# Reshaping a nanobody against a Rho guanine nucleotide exchange factor

The target was a Clostridiaceae protein described as a Rho guanine nucleotide exchange factor, or possibly one domain of it. Its site combined strands bearing aliphatic and tyrosine side chains with loops rich in acidic residues.

Target sequence: MKKDVIISIRGKQELGDPEADVIELTTAGRFYRRGRAYYVSYEESEMTGLLGTRTTLKVQPDTVSVIRTGLSPSQLVFERGKRHVTLYHTEYGSMEVAVSTERIEHALTDEGGTIEVRYAIEIDHVHAGINELSVSVRDA

Starting nanobody: QVQLVESGGGLVQVGGSLRLSCVVSGSVSILLVVGWYRQAPGKRREMVADINRDIGRIYAGSVKGRFTISRDNAKKTSYLQMNNVKPEDTGVYYCRLKRSRDYWGQGTQVTVSS

Folding the sequences together gives this model.
Amino acid sequence: MKKDVIISIRGKQELGDPEADVIELTTAGRFYRRGRAYYVSYEESEMTGLLGTRTTLKVQPDTVSVIRTGLSPSQLVFERGKRHVTLYHTEYGSMEVAVSTERIEHALTDEGGTIEVRYAIEIDHVHAGINELSVSVRDA
Amino acid sequence: QVQLVESGGGLVQVGGSLRLSCVVSGSVSILLVVGWYRQAPGKRREMVADINRDIGRIYAGSVKGRFTISRDNAKKTSYLQMNNVKPEDTGVYYCRLKRSRDYWGQGTQVTVSS
């Protein structure tokens, strides 16, 4: 199964902070299944600041990966009950980013559905905040 | 086209506070990847604070705990709250919006007096 979809993305950063921020995006993309994994893929735009980058969410039973390829490559792995550490590269240097997933829920079928992740971020071993990512996938 | 205009710079005493604003105009509906950079005389422009899509707010070590970046997408404005300023914070502060390319303001001077 592989089809064109509409992808709605909501991000909330630093929950519980008075300066907490909410970002909402809607974009066209592709939705497909390979083996036991679902893939939600879309091109970033100039509006997002990541033009030339393709973002793919790989959804497995206990793991969601956010994979960016092209001009702004990166990867974050969300895994239920696990802490994942990666070297995160930015234009102004690299930093050790640890992601501890507090909640991961997804309900995807070949018809589409939702992905929800709540995670804590550490930068260079210092707590930086708690974020939420919500994604919905529906027919184009 | 996209234009960035910084304001709020000026003279501030050591230990004081200052709030910088960056108003974005033109064909922009959302400020997603925004930051503040600074350049002191004879030095390279350096990141001060940035809003990262995945991580959230990121700060240079020299300003962590003293400066706060924020944005208001309804007003298309980014802010840098500078508290407990030090002489080394003196420089020209630029806001940055990353889209198909980087957009920069003309800069606003901050001078910290002892």
């Amino acid at each position: 199964m592989k089809k064109d979809v509409i992808i709605s993305i909501r991000g909330k950063q630093e929950l519980g902070d008075p300066e907490a921020d909410v970002i909402e995006l809607t974009t066209a993309g592709r939705f497909y299944r390979r083996g036991r994994a679902y893939y939600v893929s879309y091109e970033e735009s100039e509006m997002t600041g990541l033009l030339g980058t393709r973002t793919t969410l790989k959804v497995q039973p206990d793991t969601v990966s956010v994979i960016r390829t092209g001009l702004s490559p990166s990867q974050l792995v969300f895994e239920r009950g696990k802490r994942h550490v990666t070297l995160y590269h930015t234009e102004y240097g690299s930093m050790e980013v640890a992601v501890s997933t507090e909640r991961i829920e997804h309900a995807l079928t070949d018809e589409g559905g939702t992905i929800e992740v709540r995670y804590a971020i550490e930068i260079d071993h210092v707590h930086a905040g708690i974020n939420e990512l919500s994604v919905s996938v529906r027919d184009a | 086209q996209v234009q960035l205009v910084e304001s709020g710079g000026g003279l501030v005493q050591v230990g004081g506070s200052l709030r910088l604003s960056c108003v974005v105009s033109g064909s922009v509906s959302i400020l997603l990847v925004v930051g503040w950079y600074r350049q002191a005389p004879g030095k390279r422009r350096e990141m001060v604070a940035d809003i990262n899509r995945d991580i959230g707010r990121i700060y240079a070590g020299s300003v962590k705990g003293r400066f706060t970046i924020s944005r208001d997408n309804a007003k298309k404005t980014s802010y840098l709250q500078m508290n407990n300023v030090k002489p080394e914070d003196t420089g020209v502060y630029y806001c940055r919006l990353k889209r198909s390319r980087d957009y920069w303001g003309q800069g606003t001077q901050v001078t910290v007096s002892s």

All structures and binding outcomes here were computational predictions, and none came from an assay. Numbering runs sequentially along each chain, without an antibody scheme.

At the start, the binder's CDR2 lay against the strands, with D54 paired with target R68 and I55 resting on target Y88, V97 and I123. CDR1 met target I23, while CDR3 reached target E46 and E91. Each candidate was made from, and compared with, the best design so far, called the reference.

## 1. R99T and S100G

The CDR3 swaps R99T and S100G left computed binding about level. T99 replaced the arginine's salt bridge to target E46 with a hydrogen bond and no longer reached target M47, while G100 only grazed the loop. The charge at binder position 99 therefore seemed dispensable. The starting design remained the reference.

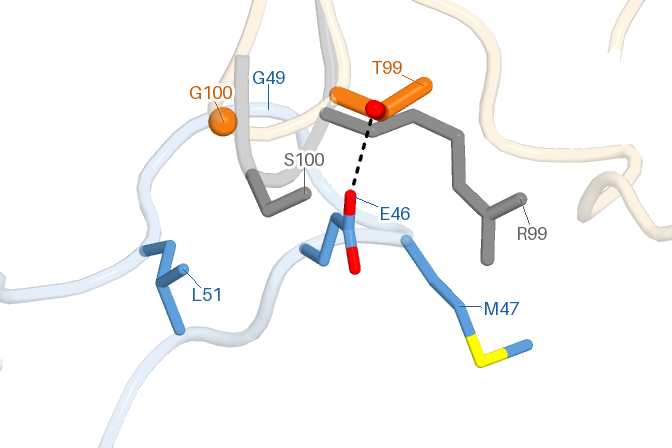
R99T and S100G near target E46, M47, G49 and L51, with old side chains gray, new ones orange and target residues blue. Dashes in these pictures mark polar contacts in a single prediction; only those that persist from model to model count as bonds in the text.

## 2. D50Y and R53S

With D50Y and R53S in CDR2, the candidate ranked worse. Y50 leaned on target T90, abandoning the aspartate's hydrogen bond to target Y92. S53 kept a backbone bond to target Q13 but was apparently too short to replace the arginine's links to target Y42 and E44. Either loss could have mattered.

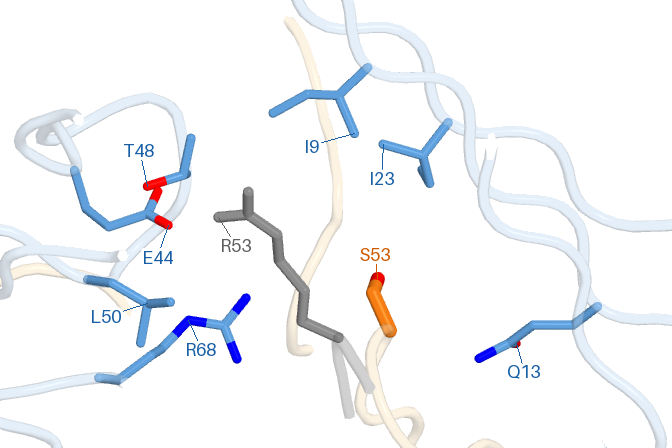
R53S among target Q13, E44, T48 and R68.

## 3. V33F, N52R and S100G

Combining V33F in CDR1, N52R in CDR2 and S100G in CDR3 sent computed binding up. F33 settled against target G49 and L50, where valine had made little contact. R52 hydrogen-bonded to target Y88 and formed a salt bridge with target E91, a plausible benefit of a long cation beside an acidic loop. No swap could be credited alone, and all three entered the new reference.

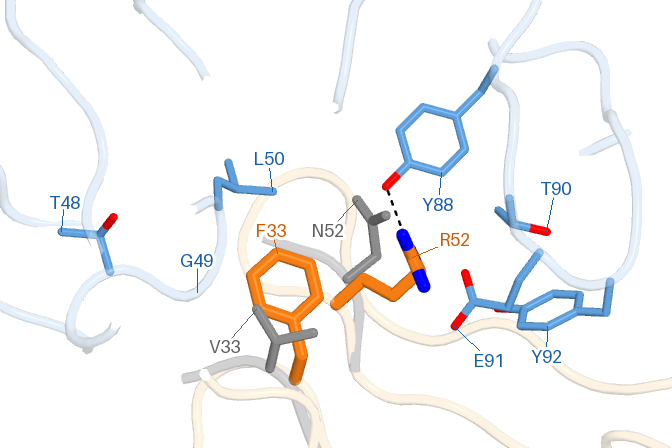
N52R and V33F with target G49, L50, Y88 and E91.

## 4. D54E, I55Q and G100H

Computed binding went down with D54E and I55Q in CDR2 and G100H in CDR3. E54 made a salt bridge to target R68, and H100 stayed peripheral. Q55, however, lost target I121 and put a polar amide in largely hydrophobic surroundings, a likely cost. Binder M47 and D50 also let go of target Y92.

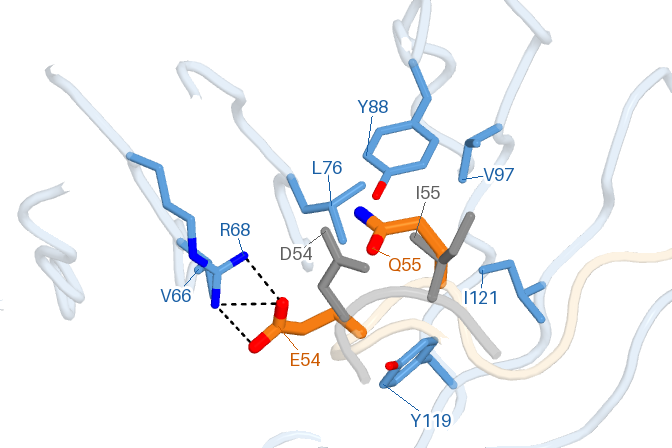
D54E and I55Q beside target R68, L76, Y88 and I121.

## 5. L32V and I55H

Pairing L32V in CDR1 with I55H in CDR2 ranked far worse. V32 still touched target I23 and T48, and H55 met target Y88, V97, I121 and I123, so lack of contact did not explain the drop. The polar, rigid imidazole may have suited this patch poorly, and the backbone bond to target N131 was gone.

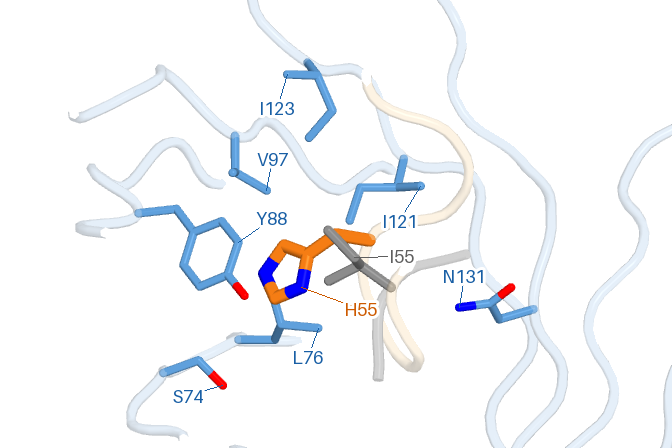
I55H among target Y88, V97, I121 and I123.

## 6. L32F and F33Y

The CDR1 swaps L32F and F33Y lowered computed binding. F32 added target M47 to the leucine's partners, while Y33 kept target L50 but lost G49. In CDR2, D54 exchanged its hold on target Y88 for backbone bonds. The extra bulk may have shifted the binder, though these mixed changes gave no clear cause.

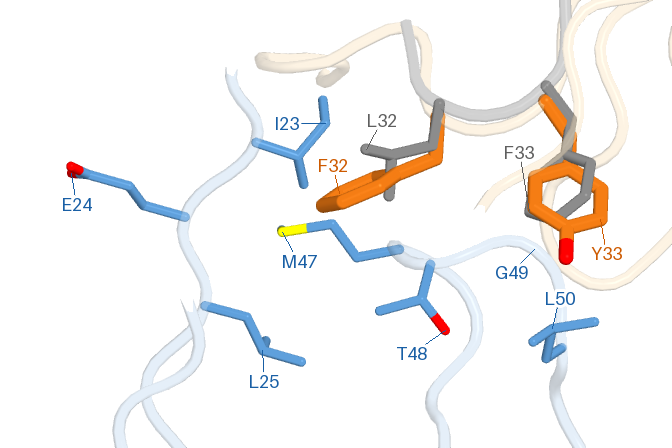
L32F and F33Y near target I23, M47, G49 and L50.

## 7. F33I and R52H

A candidate carrying F33I in CDR1 and R52H in CDR2 ranked worse. I33 preserved the packing against target G49 and L50. H52 lost both the salt bridge to target E91 and the hydrogen bond to target Y88, making this shorter, mostly neutral side chain the likelier cause.

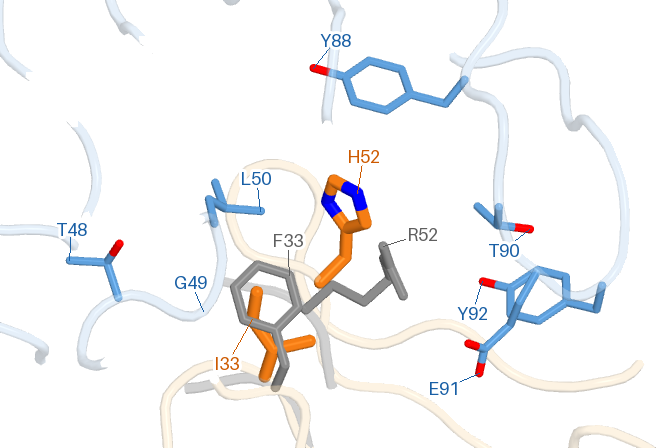
R52H and F33I with target G49, L50, Y88 and E91.

## 8. L32V and D54Q

After L32V in CDR1 and D54Q in CDR2, computed binding fell. The shorter V32 no longer reached target T48. Q54 left target Y88 and hydrogen-bonded to target R68, whose positive charge a neutral amide probably complemented less well. Binder I55 also lost target I121.

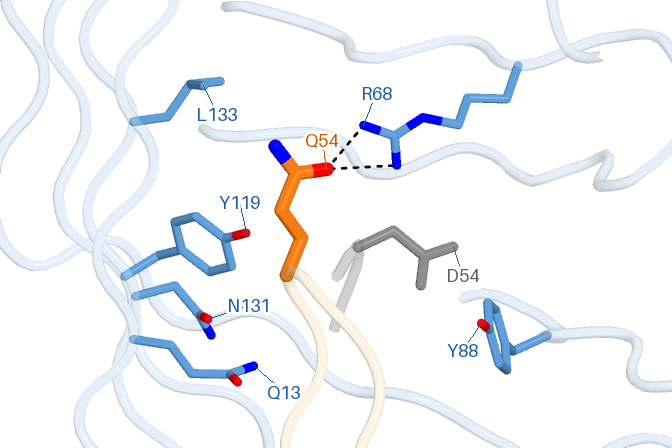
D54Q beside target R68, Y88, Y119 and N131.

## 9. I30L and I55A

With I30L in CDR1 and I55A in CDR2, computed binding dropped steeply. L30 rested on target I23 as isoleucine had. A55 lost the packing against target Y88 and I121 and the backbone bond to target N131. Its lone methyl probably left the hydrophobic patch underfilled.

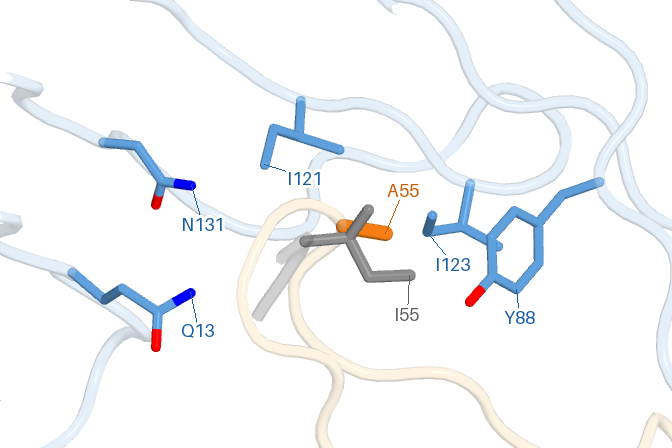
I55A facing target Y88, I121, I123 and N131.

## 10. F33I, I51V and R96S

The swaps F33I in CDR1, I51V in CDR2 and R96S in CDR3 ranked worse together. I33 now only skimmed target T48 and G49, and binder position 51 made little contact in either form. S96 gave up the salt bridge to target E91, again suggesting that this glutamate favored basic partners.

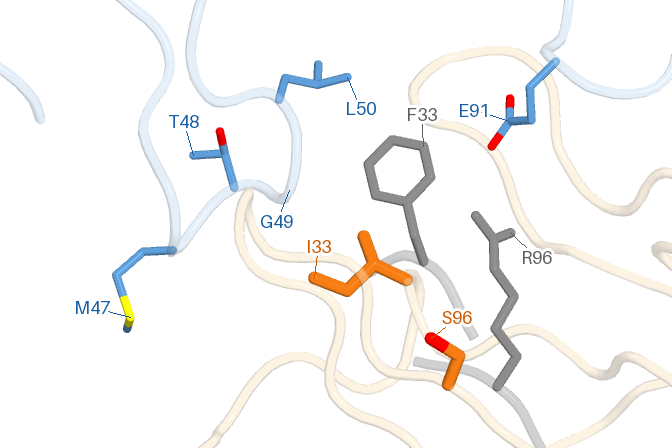
F33I and R96S near target T48, G49, L50 and E91.

## 11. R53G, I55L and R57P

Changing CDR2 with R53G, I55L and R57P made the candidate rank far worse. It could not be placed reliably on the target, so its contacts were unknown. The arginines had paired with target E44 and D21, and I55 had rested on target Y88 and I121. Removing those charges while introducing flexible glycine and restrictive proline plausibly disrupted the loop.

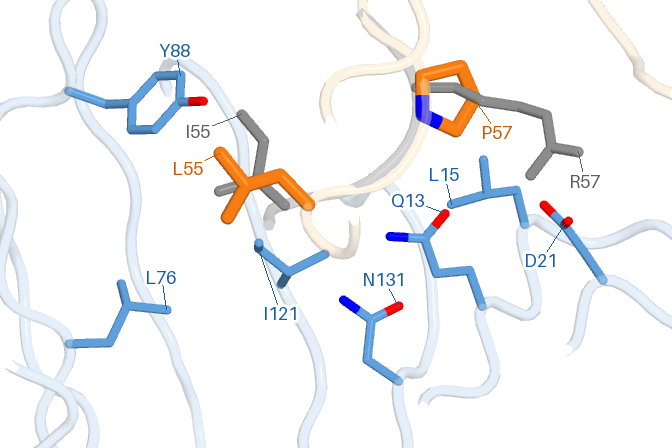
I55L and R57P laid onto the earlier design's pose, near target L15, D21, Y88 and I121.

## 12. L32G and R99T

With L32G in CDR1 and R99T in CDR3, the candidate ranked better. G32 surrendered the leucine's packing against target I23 and T48, and F33 left target G49 and L50. In return, binder V28 met target E46, S29 bonded to the backbone of target E46 and M47, and T99 hydrogen-bonded to target E46 and the L51 backbone.

Since R99T had been part of a neutral pair earlier, a reasonable inference was that glycine let CDR1 reseat. Both swaps passed into the new reference.

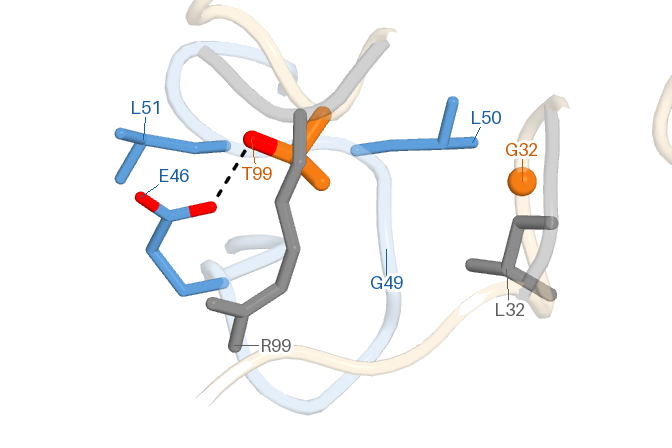
L32G and R99T near target E46, G49, L50 and L51, with the old binder laid onto the new pose.

## 13. S29D, I55T and R96F

Computed binding fell sharply with S29D in CDR1, I55T in CDR2 and R96F in CDR3. D29 lost the serine's bonds to the target backbone and brought negative charge near target E46. The smaller, more polar T55 lost target L76, I121 and I123, and F96 made no lasting contact in place of the salt bridge to target E91. Each could have contributed.

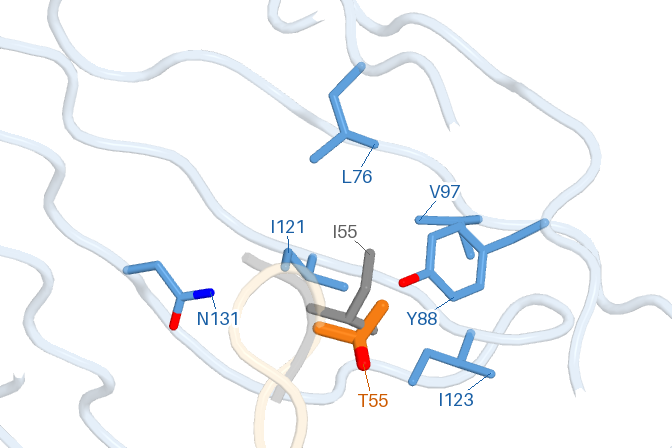
I55T among target L76, Y88, V97, I121 and I123.

## 14. D54K and T99F

The candidate with D54K in CDR2 and T99F in CDR3 ranked far worse, and no trustworthy binding geometry emerged. D54 had paired with target R68, which lysine would be expected to repel. Phenylalanine could not supply the threonine's hydroxyl beside target E46 and may have crowded that loop.

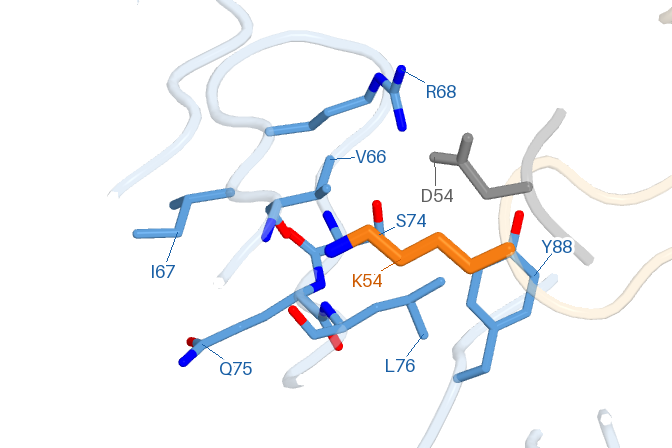
D54K laid onto the earlier design's pose, beside target R68, L76 and Y88.

## 15. G32I and G56T

Introducing G32I in CDR1 and G56T in CDR2 drove computed binding far down. Both glycines had made little contact, whereas I32 reached target I23 and T48, and T56 reached target I121, I123 and A128. Yet binder V28 and S29 lost contacts with target E46 and M47. The added packing apparently could not repay the loss of a loop arrangement that glycine allowed.

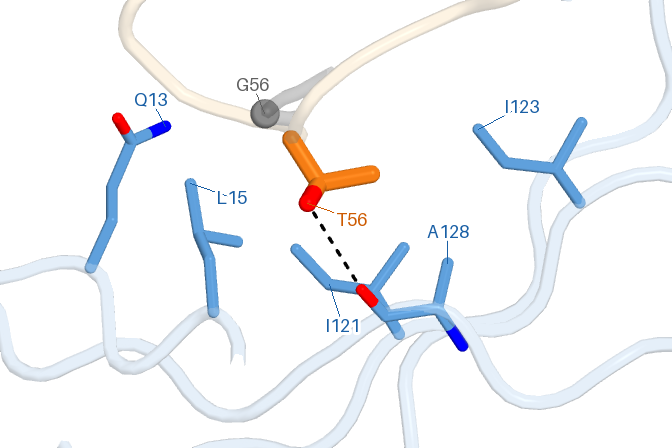
G56T near target Q13, I121, I123 and A128.

## 16. L31I and T99N

Computed binding rose with L31I in CDR1 and T99N in CDR3. I31 kept target I23 and added L25 and T48, the surface that binder L32 had originally covered. N99 hydrogen-bonded to the backbone of target E46 and L51, a natural role for an amide, and G100 gained a backbone bond to target L51. These gains seemed to outweigh the links that binder R101 and Y103 lost to target E46. This candidate became the reference.

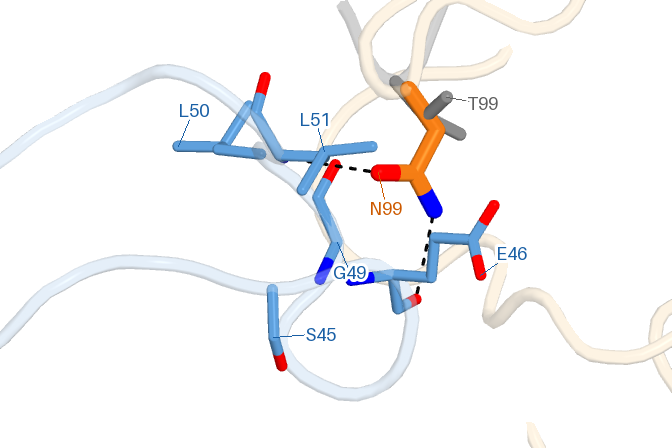
T99N alongside target E46, G49, L50 and L51.

## 17. I31L, G32L and V34I

The CDR1 combination I31L, G32L and V34I ranked far worse. L32 reclaimed target I23 and T48 while L31 fell out of contact, and binder position 34 stayed off the interface. Binder V28 and S29 again lost target E46, suggesting a return toward the earlier CDR1 arrangement.

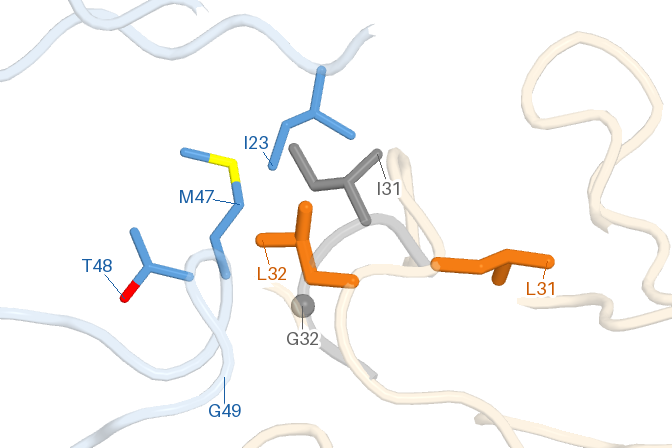
I31L and G32L near target I23, M47, T48 and G49, with the old binder laid onto the new pose.

## 18. G32Y and G100N

With G32Y in CDR1 and G100N in CDR3, computed binding went down steeply. Both new side chains touched target L50, and N100 still bonded to the backbone of target L51. Binder V28 and S29 nevertheless parted from target E46, as in the other candidates that replaced G32, pointing to that swap as the likelier cause.

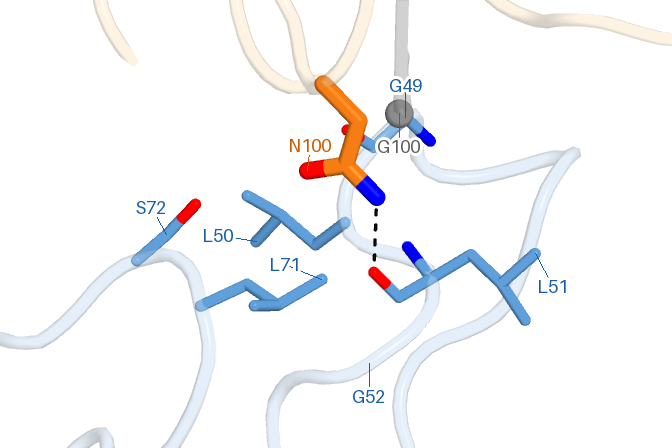
G100N beside target G49, L50, L51 and L71.

## What this target wanted from a binder

The best design was candidate 16, which carried L31I, L32G, V33F, N52R, R99N and S100G relative to the start. It ranked far better than the starting nanobody, and its interface was predicted with confidence.

Final nanobody: QVQLVESGGGLVQVGGSLRLSCVVSGSVSIIGFVGWYRQAPGKRREMVADIRRDIGRIYAGSVKGRFTISRDNAKKTSYLQMNNVKPEDTGVYYCRLKNGRDYWGQGTQVTVSS

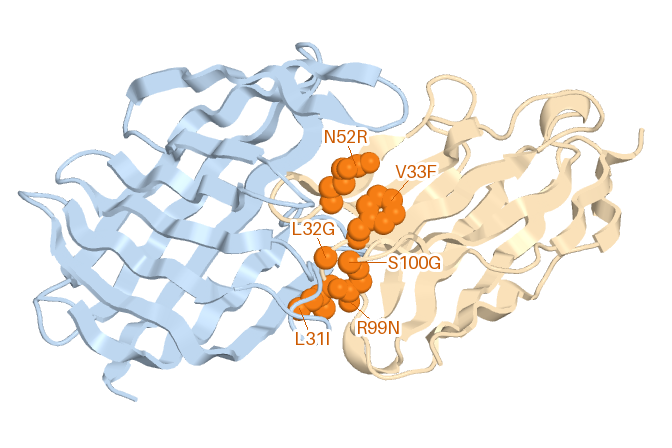
The whole final complex, with the target pale blue, the binder pale orange and side chains that differ from the start as orange spheres.

Swaps always came in groups, so preferences at single positions remained inferences. On the strands, the predictions favored isoleucine at binder position 55, against target Y88, V97 and I121, and aspartate at 54, facing target R68. They favored basic side chains around that core: binder R52, R96 and K98 at target E91, R53 at target E44, R57 at target E14 and D17, and R71 at target D21. Binder M47 and D50 held target Y92.

Along the target loop from E46 to L51, the predictions favored a close approach with backbone hydrogen bonds. On the binder, that meant small polar residues at 29 and 99, glycine at 32 and 100, and a branched hydrophobe at 31 to cover target I23 and L25.

They disfavored polar or undersized residues at binder position 55, a longer or positive side chain at 54, removal of the arginines facing target E44 and E91, and bulk at binder position 32 once CDR1 had reseated, even when that bulk added contacts of its own.